User: How does a nanobody hold on to a helical surface where greasy side chains lie among charged and polar ones? It has to cover the former without leaving the latter cut off from water and unpaired. My target is phosphoglycerate mutase from Bacillota.

Target sequence: MRHGKAEPFQEGRADQDRELTAKGKKQSVMMADLALRWWPEGKTSLWASPYVRACQTAAFLEQTLDIETFHTHPAIAEGNLQGLYEEVLCKEKADIVCIVGHSPYLDQWAAKWTGTAVDFKTGSMALFEYDPYSGNEGSASLVLYLHPKAALFMK

Starting nanobody: QVQLVESGGGMVQPGGSLRLSCAASGFTFSDYKMSWVRRAPGKGPEWVSVILSSDAISSYADSVEGRFTISRDNAKNTLYLQMNSLKPEDTALYYCARRGYRRGRGGKSYWGQGTQVTVSS

Here is the predicted structure of the unmutated complex.
């Protein structure tokens, strides 16, 4: 998932401390509520960028889906797929791994895994069938992409 | 057993204010997001506001944004809704809800009895 809409960069404020806007919070609520309808069966492990906007977005998923395991990893904020793969993805025992992160890194990772462009808008979600042991840093097939406007039509 | 008890409703003139309270018991209140939902006469349920397990993160329906403030006191197991600049269309039965996903689909929601808010000139 890409984090919801955040406040614009402001001089004198660290980028990692930028918070969700009211719109970004509403996107996060609506997308988490929509996820109740399609979220796969099994245990979820939730991993977010340590940046405030990503953690705030992830908290709506965590509490809506009653996710027991929520962690942060700096590789998600840094775009370090190799680090995330070595420390998390290839070791993960959960049935579902959910990543809350940033553009352009999510777009780049999706393209690497699937060979196809995925354009993550703020608050958008994508579901993949991921194989951590195929290719370099895994491979995947895209199952579902949801633009945040989908939550407005599916109330 | 999960129990939610709303209070603080009443009659108020347009432009007035009310503060709703919800006393929670039978679960670890601090672990759950909490919501306010309202039902106007002849209407279905309308989501009003949600607050996550801390009071740092909340969201509102467009119809109440900037007028209503959700808050919680985890030490007192209490949810609040501060309602300012009340309008006749805010007239409804207001419910405190624990909404969320449980293991398995269709996660169980819990509701209080509701507290009536009436806004009339």
């Amino acid at each position: 998932m890409r984090h919801g809409k955040a406040e614009p960069f402001q001089e004198g404020r660290a980028d990692q401390d930028r918070e969700l806007t009211a719109k970004g919070k509403k996107q996060s609520v609506m997308m988490a509520d929509l996820a109740l309808r399609w979220w796969p069966e099994g245990k979820t492990s939730l991993w977010a960028s340590p940046y405030v906007r990503a953690c705030q977005t992830a908290a709506f998923l965590e509490q809506t889906l009653d996710i027991e395991t929520f962690h942060t990893h700096p590789a998600i904020a840094e775009g370090n797929l190799q680090g995330l793969y070595e420390e998390v993805l290839c070791k993960e025992k959960a049935d579902i791994v959910c990543i809350v992160g940033h553009s352009p890194y999510l777009d780049q990772w999706a393209a690497k895994w699937t060979g196809t462009a995925v354009d993550f808008k703020t608050g958008s979600m994508a579901l993949f069938e991921y194989d951590p042991y195929s290719g370099n840093e895994g491979s995947a097939s895209l199952v579902l992409y949801l633009h945040p406007k989908a939550a407005l039509f599916m109330k | 057993q999960v129990q939610l008890v709303e209070s603080g409703g009443g009659m108020v003139q347009p432009g007035g204010s009310l503060r709703l309270s919800c006393a929670a018991s039978g679960f670890t209140f601090s672990d759950y997001k909490m919501s306010w939902v309202r039902r106007a006469p002849g209407k279905g349920p309308e989501w009003v506001s949600v607050i996550l397990s801390s009071d740092a993160i909340s969201s509102y329906a467009d119809s109440v944004e900037g007028r209503f403030t959700i808050s919680r006191d985890n030490a007192k197991n209490t949810l609040y809704l501060q309602m300012n600049s009340l309008k006749p269309e805010d007239t409804a039965l207001y419910y405190c809800a624990r909404r969320g996903y449980r293991r398995g689909r269709g996660g169980k929601s819990y509701w209080g009895q509701g507290t009536q808010v009436t806004v009339s000139s």

Advisor: In the starting model, the binder's CDR2 lies against target Val29, Gln56, Ala59, Phe60 and Gln63, while CDR3 reaches Trp39, Glu41 and Leu65. Binder Lys33 and Asp62 form salt bridges with target Asp33 and Lys26, respectively. Residues are numbered sequentially along each chain, with no antibody scheme. All structures and outcomes here come from computation, not from experiment. Each variant is compared with the parent sequence, meaning the best design up to that point.

User: Would R105I disrupt binding to the target?

Advisor: Yes, binding is predicted to weaken. In CDR3, Arg105 hydrogen-bonds to the backbone of target Trp39 and forms a salt bridge with Glu41. An isoleucine side chain can do neither, which may explain the loss, though the variant cannot be placed reliably on the target.

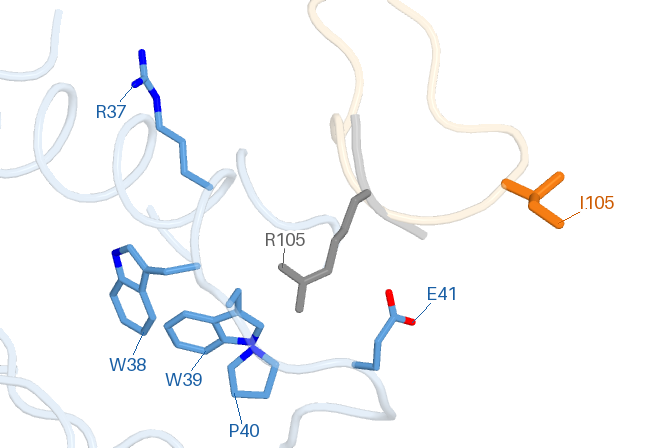
R105I overlaid on the parent's pose, with the old side chain gray, the new one orange, and target Arg37, Trp38, Trp39, Pro40 and Glu41 blue. Only one of the repeated predictions is pictured each time, with dashes for its possible hydrogen bonds; the description keeps to bonds found in a majority of the models.

User: Is the L52I variant worth synthesizing if my goal is tighter binding?

Advisor: No, it is predicted to bind worse. Leu52 in CDR2 rests against target Ala59, Phe60 and Gln63. Isoleucine is just as large but branches nearer the backbone, so shape may be the problem; its own contacts are uncertain.

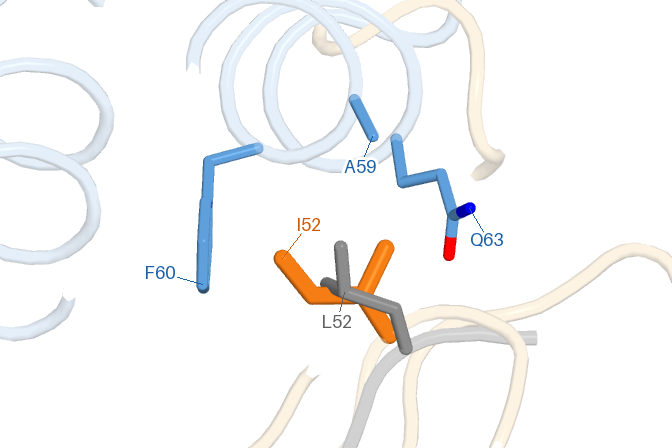
L52I overlaid on the parent's pose, beside target Ala59, Phe60 and Gln63.

User: If we make S59F, do we lose affinity?

Advisor: Yes, predicted affinity falls. Ser59 in CDR2 sits against target Lys25. The variant has no dependable docked arrangement, but a phenyl ring could well be too bulky for the space serine occupies.

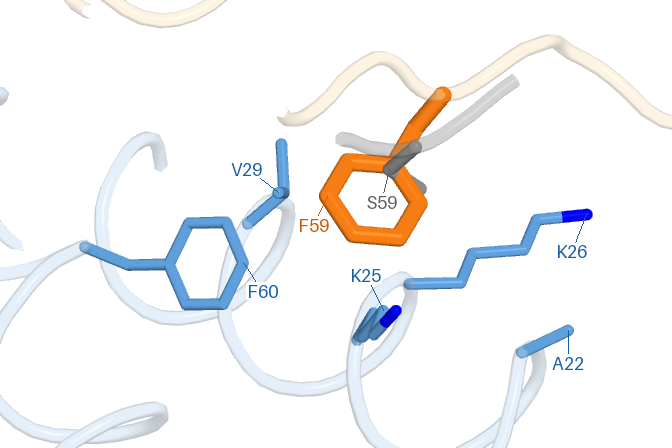
S59F with target Ala22, Lys25, Lys26, Val29 and Phe60.

User: Rate Y101G as a modification to the binder.

Advisor: Beneficial, according to the prediction. Tyr101 in CDR3 leans on target Leu65, whereas glycine only grazes Leu36 and Thr64. The gains appear nearby: binder Arg102 now lies against target Trp39 and hydrogen-bonds to the Gly42 backbone, and binder Arg105 bonds to the backbone of target Asp66. Removing the ring and freeing the backbone probably lets the loop settle differently. Y101G becomes part of the parent sequence.

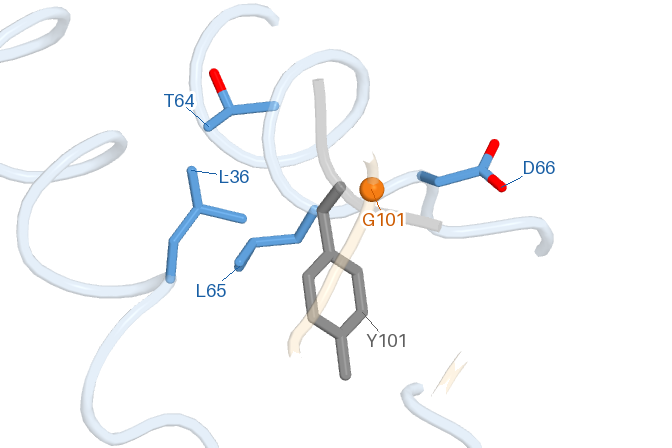
Y101G with target Leu36, Thr64, Leu65 and Asp66.

User: On this new parent, does L52I cost us anything in binding?

Advisor: Yes, the computed loss is large. Binder Leu52 still meets target Ala59, Phe60 and Gln63, and with isoleucine the binding mode is again uncertain. The change in CDR3 apparently does nothing to relax the shape requirement in CDR2.

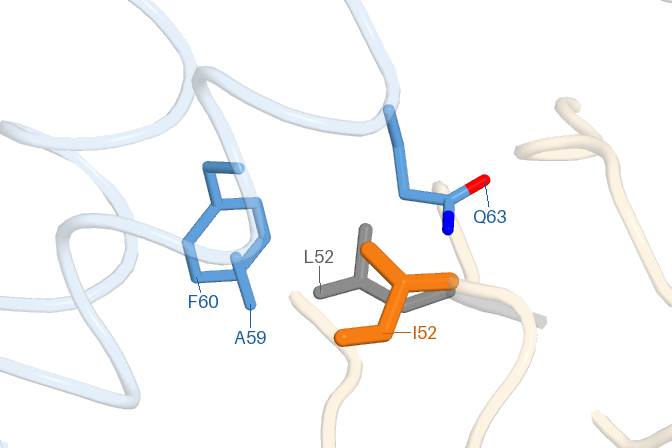
L52I with target Ala59, Phe60 and Gln63.

User: Would S59D disrupt binding to the target?

Advisor: Yes, severe disruption is predicted. Because binder Ser59 touches target Lys25, aspartate might seem to offer a salt bridge, but no trustworthy complex emerges. A nearby opposite charge is not always enough: a carboxylate is costly to strip of water, and here it may lack the room or geometry to pair well.

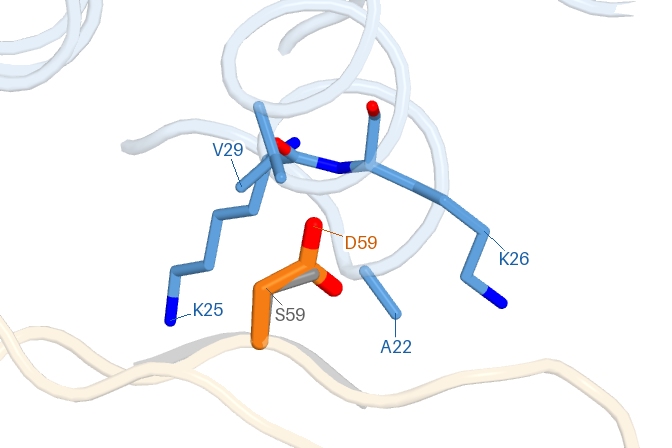
S59D overlaid on the parent's pose, near target Ala22, Lys25, Lys26 and Val29.

User: Is L52S worth making for tighter binding?

Advisor: No, it is expected to bind far worse. The model cannot place the variant with confidence, but a small, polar serine would presumably give up most of the nonpolar cover that binder Leu52 provides to target Ala59 and Phe60.

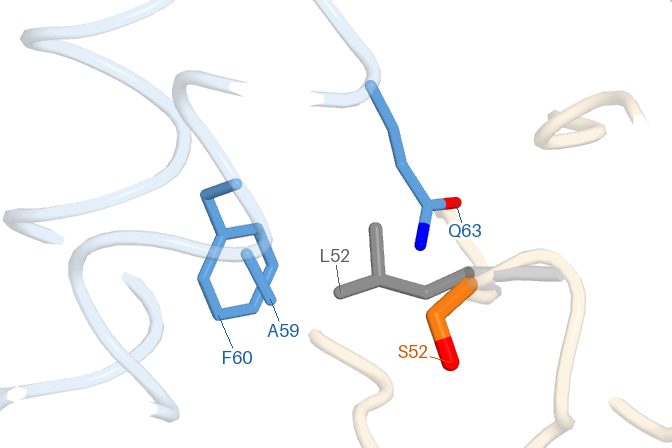
L52S superimposed on the parent's pose, with target Ala59, Phe60 and Gln63.

User: If we make R103F, do we lose affinity?

Advisor: Yes, modelled affinity drops. Arg103 in CDR3 only brushes target Leu36, Arg37 and Glu41, and the phenylalanine variant has no reliable placement. The contacts do not explain this result.

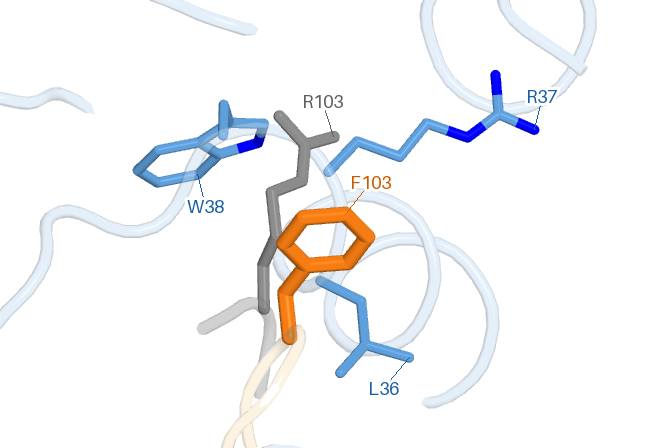
R103F with target Leu36, Arg37 and Trp38.

User: Rate R102M for its effect on binding.

Advisor: Harmful, the prediction suggests. Arg102 in CDR3 lies against target Trp39 and Leu65, and hydrogen-bonds to Thr44 and the backbones of Gly42 and Leu65. Methionine keeps a long, flexible chain but has no side-chain donors. That is a plausible cause, although its own contacts are unresolved.

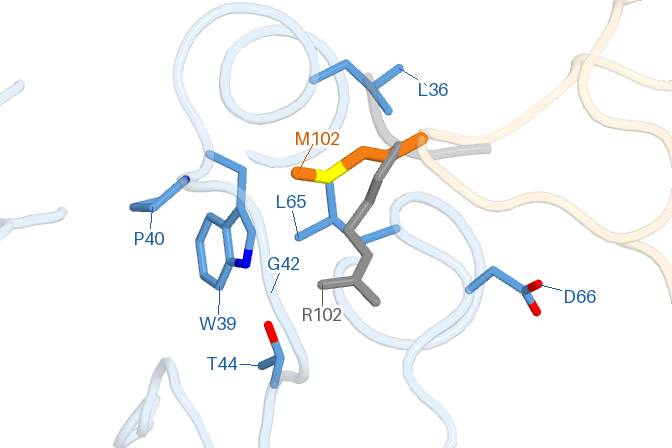
R102M with target Leu36, Trp39, Pro40, Gly42, Thr44, Leu65 and Asp66.

User: Does I57V cost us anything in binding to the target?

Advisor: Yes, a great deal of predicted binding is lost. Ile57 in CDR2 nestles against target Gln56 and Phe60. Valine is only one carbon smaller, yet the variant finds no convincing fit, perhaps because the shorter chain cannot reach that surface.

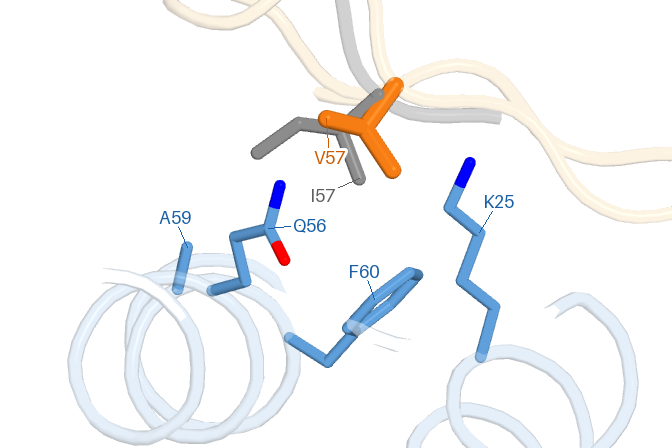
I57V with target Lys25, Gln56, Ala59 and Phe60.

User: Would R105N disrupt binding?

Advisor: No, computed binding looks about the same. In this parent, binder Arg105 bonds to the backbone of target Asp66 and pairs with Glu68, while asparagine makes no lasting contact. Binder Lys33 also loses its hydrogen bond to target Thr64, and binder Arg102 its contacts with target Trp39 and Gly42. Why these losses leave the outcome unchanged is unclear. With no gain, the parent sequence keeps Arg105.

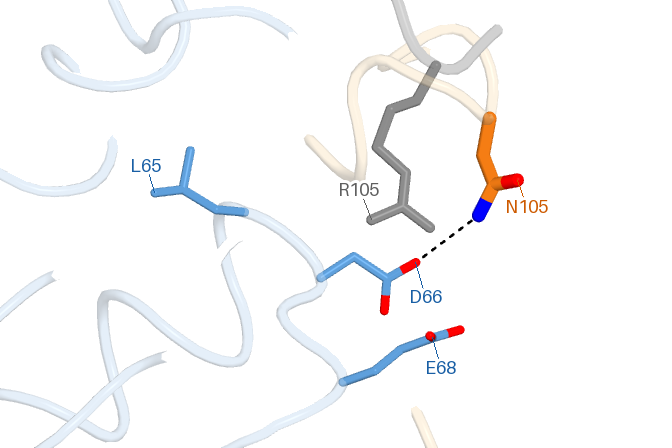
R105N with target Leu65, Asp66 and Glu68.

User: Is the L52Q variant worth synthesizing?

Advisor: No, it is predicted to bind much more weakly. Glutamine would put a polar amide where binder Leu52 meets target Ala59, Phe60 and Gln63. Its position is uncertain, but burying that amide without good partners would probably be costly.

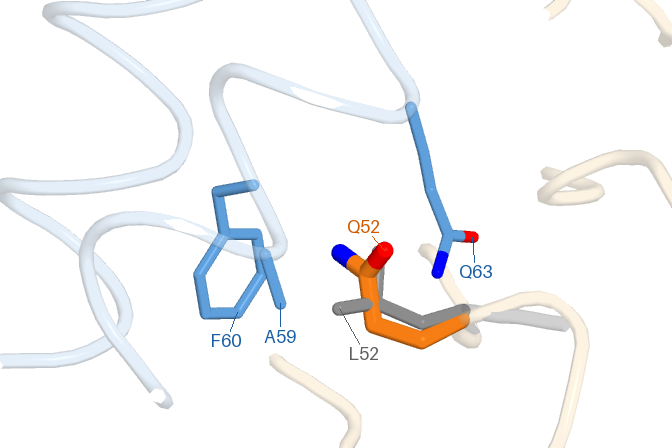
L52Q overlaid on the parent's pose, facing target Ala59, Phe60 and Gln63.

User: If we make R102T, do we lose affinity?

Advisor: Yes, affinity is expected to fall. Threonine can hydrogen-bond, but is probably too short to span target Trp39, Gly42, Thr44 and Leu65 as binder Arg102 does, and no clear binding mode appears. Taken with methionine, this suggests the position needs both reach and donors.

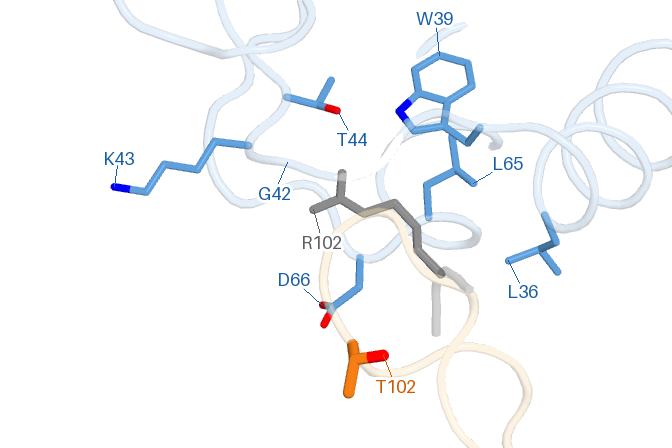
R102T overlaid on the parent's pose, among target residues including Trp39, Gly42, Thr44 and Leu65.

User: Rate S53K as a modification to the binder.

Advisor: Most likely beneficial, as modelled binding improves. Ser53 in CDR2 hydrogen-bonds to target Gln63 through both backbone and side chain. Lysine keeps the backbone bond and lays its long chain against Gln63, which may be worth more than the hydroxyl's bond. The gain comes even though binder Lys33 loses its salt bridge to target Asp33. The parent sequence now carries Y101G+S53K.

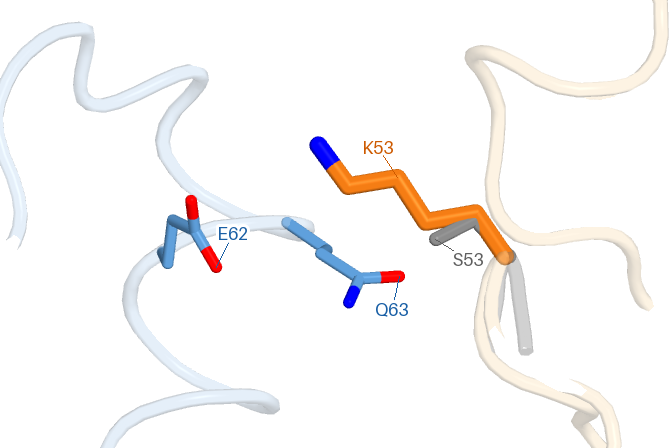
S53K with target Glu62 and Gln63.

User: Does L52T cost us anything in binding?

Advisor: Yes, predicted binding falls sharply. Binder Leu52's fit against target Ala59, Phe60 and Gln63 gives way to an ill-defined complex. Threonine is shorter, more polar and branched at the beta carbon, combining the suspected faults of the other replacements here.

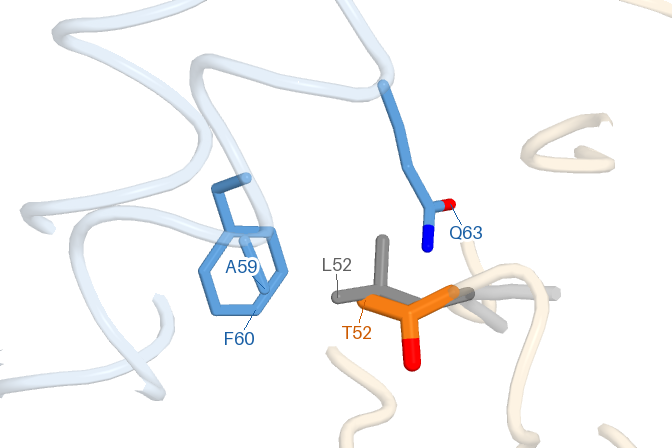
L52T with target Ala59, Phe60 and Gln63.

User: Would K53V disrupt binding to the target?

Advisor: Yes, and badly, by the prediction. Binder Lys53 runs alongside target Gln63 and holds it with a backbone hydrogen bond; valine yields no reliable arrangement. Since the small serine also makes that bond, length alone seems an unlikely explanation. Valine's branch next to the backbone may interfere with it.

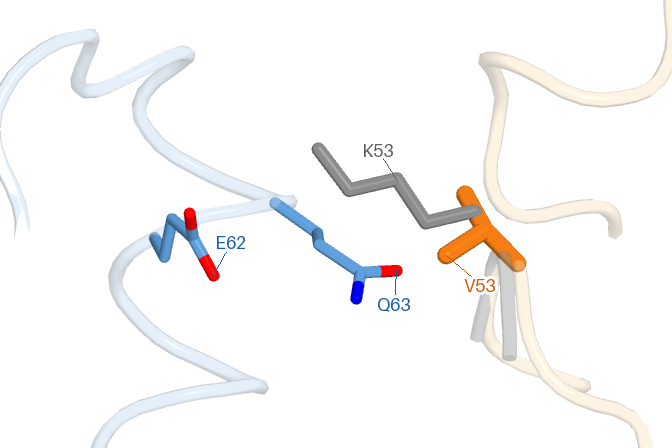
K53V with target Glu62 and Gln63.

User: Is the I57L variant worth synthesizing if I want tighter binding?

Advisor: Yes, likely worth it, as predicted binding improves. Binder Leu57 touches the same target residues as isoleucine, Gln56 and Phe60, so no new partner explains the gain. Leucine carries its bulk farther from the backbone and may fit more snugly, which would also agree with valine's poor showing. The parent sequence becomes Y101G+S53K+I57L.

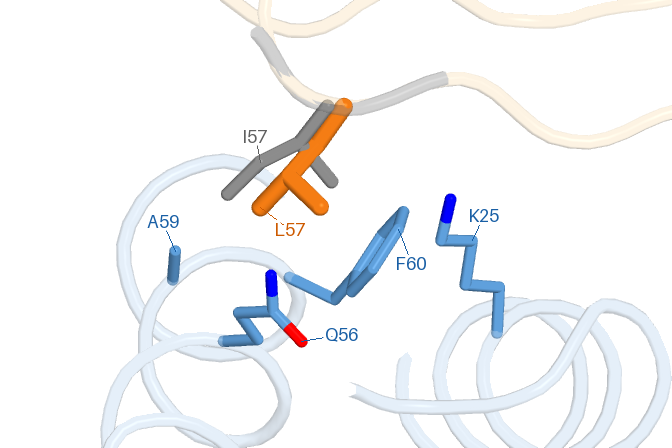
I57L with target Lys25, Gln56, Ala59 and Phe60.

User: If we make D55G, do we lose affinity?

Advisor: No, we are predicted to gain it. Neither aspartate nor glycine at this CDR2 position keeps in touch with the target, so contacts offer no explanation. Glycine might ease the loop's turn, but that is conjecture. The mutation is carried forward.

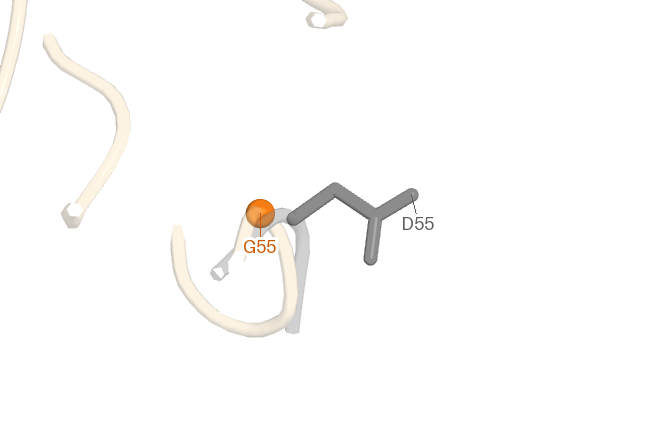
D55G, with no target residue close enough to be drawn.

User: Which design comes out best overall?

Advisor: The one carrying S53K+D55G+I57L+Y101G. It is predicted to bind far better than the start, and its interface is modelled with confidence.

Final sequence: QVQLVESGGGMVQPGGSLRLSCAASGFTFSDYKMSWVRRAPGKGPEWVSVILKSGALSSYADSVEGRFTISRDNAKNTLYLQMNSLKPEDTALYYCARRGGRRGRGGKSYWGQGTQVTVSS

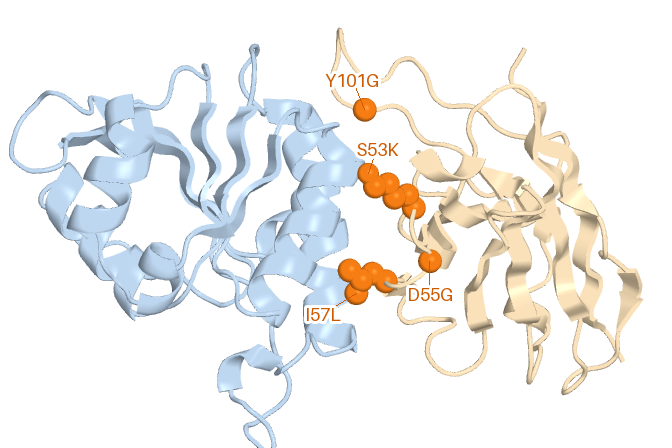
The whole final complex, with the target pale blue, the binder pale orange and the side chains that differ from the start as orange spheres.

User: What does this target want from a binder?

Advisor: The predictions favor closely fitted aliphatic side chains around target Phe60: leucine at binder position 52, where every replacement tried does worse, and leucine at 57. Beside them, they favor lysine at 53, lying along target Gln63 with its backbone hydrogen bond intact. In CDR3 they favor arginine at 102, whose length and donors engage target Trp39, Gly42, Leu65 and, in the final model, Glu68. Glycine is preferred at binder positions 55 and 101, possibly for loop shape.

In the rest of the modelled interface, binder Trp47 and Val50 cover target Val29, and binder Lys33 meets target Gln63 and Thr64. Binder Asp62 and Glu65 pair with target Lys26, and binder Arg99 with target Asp33. No variant tests these positions, so their individual worth is unknown.

On the binder, the predictions argue against polar or beta-branched residues at 52, valine at 53 or 57, and methionine or threonine at 102. They also favor keeping the small, neutral Ser59 over phenylalanine or aspartate, and Arg103 over phenylalanine. Position 105 tolerates asparagine but fares worse with isoleucine, though those comparisons involve different parents.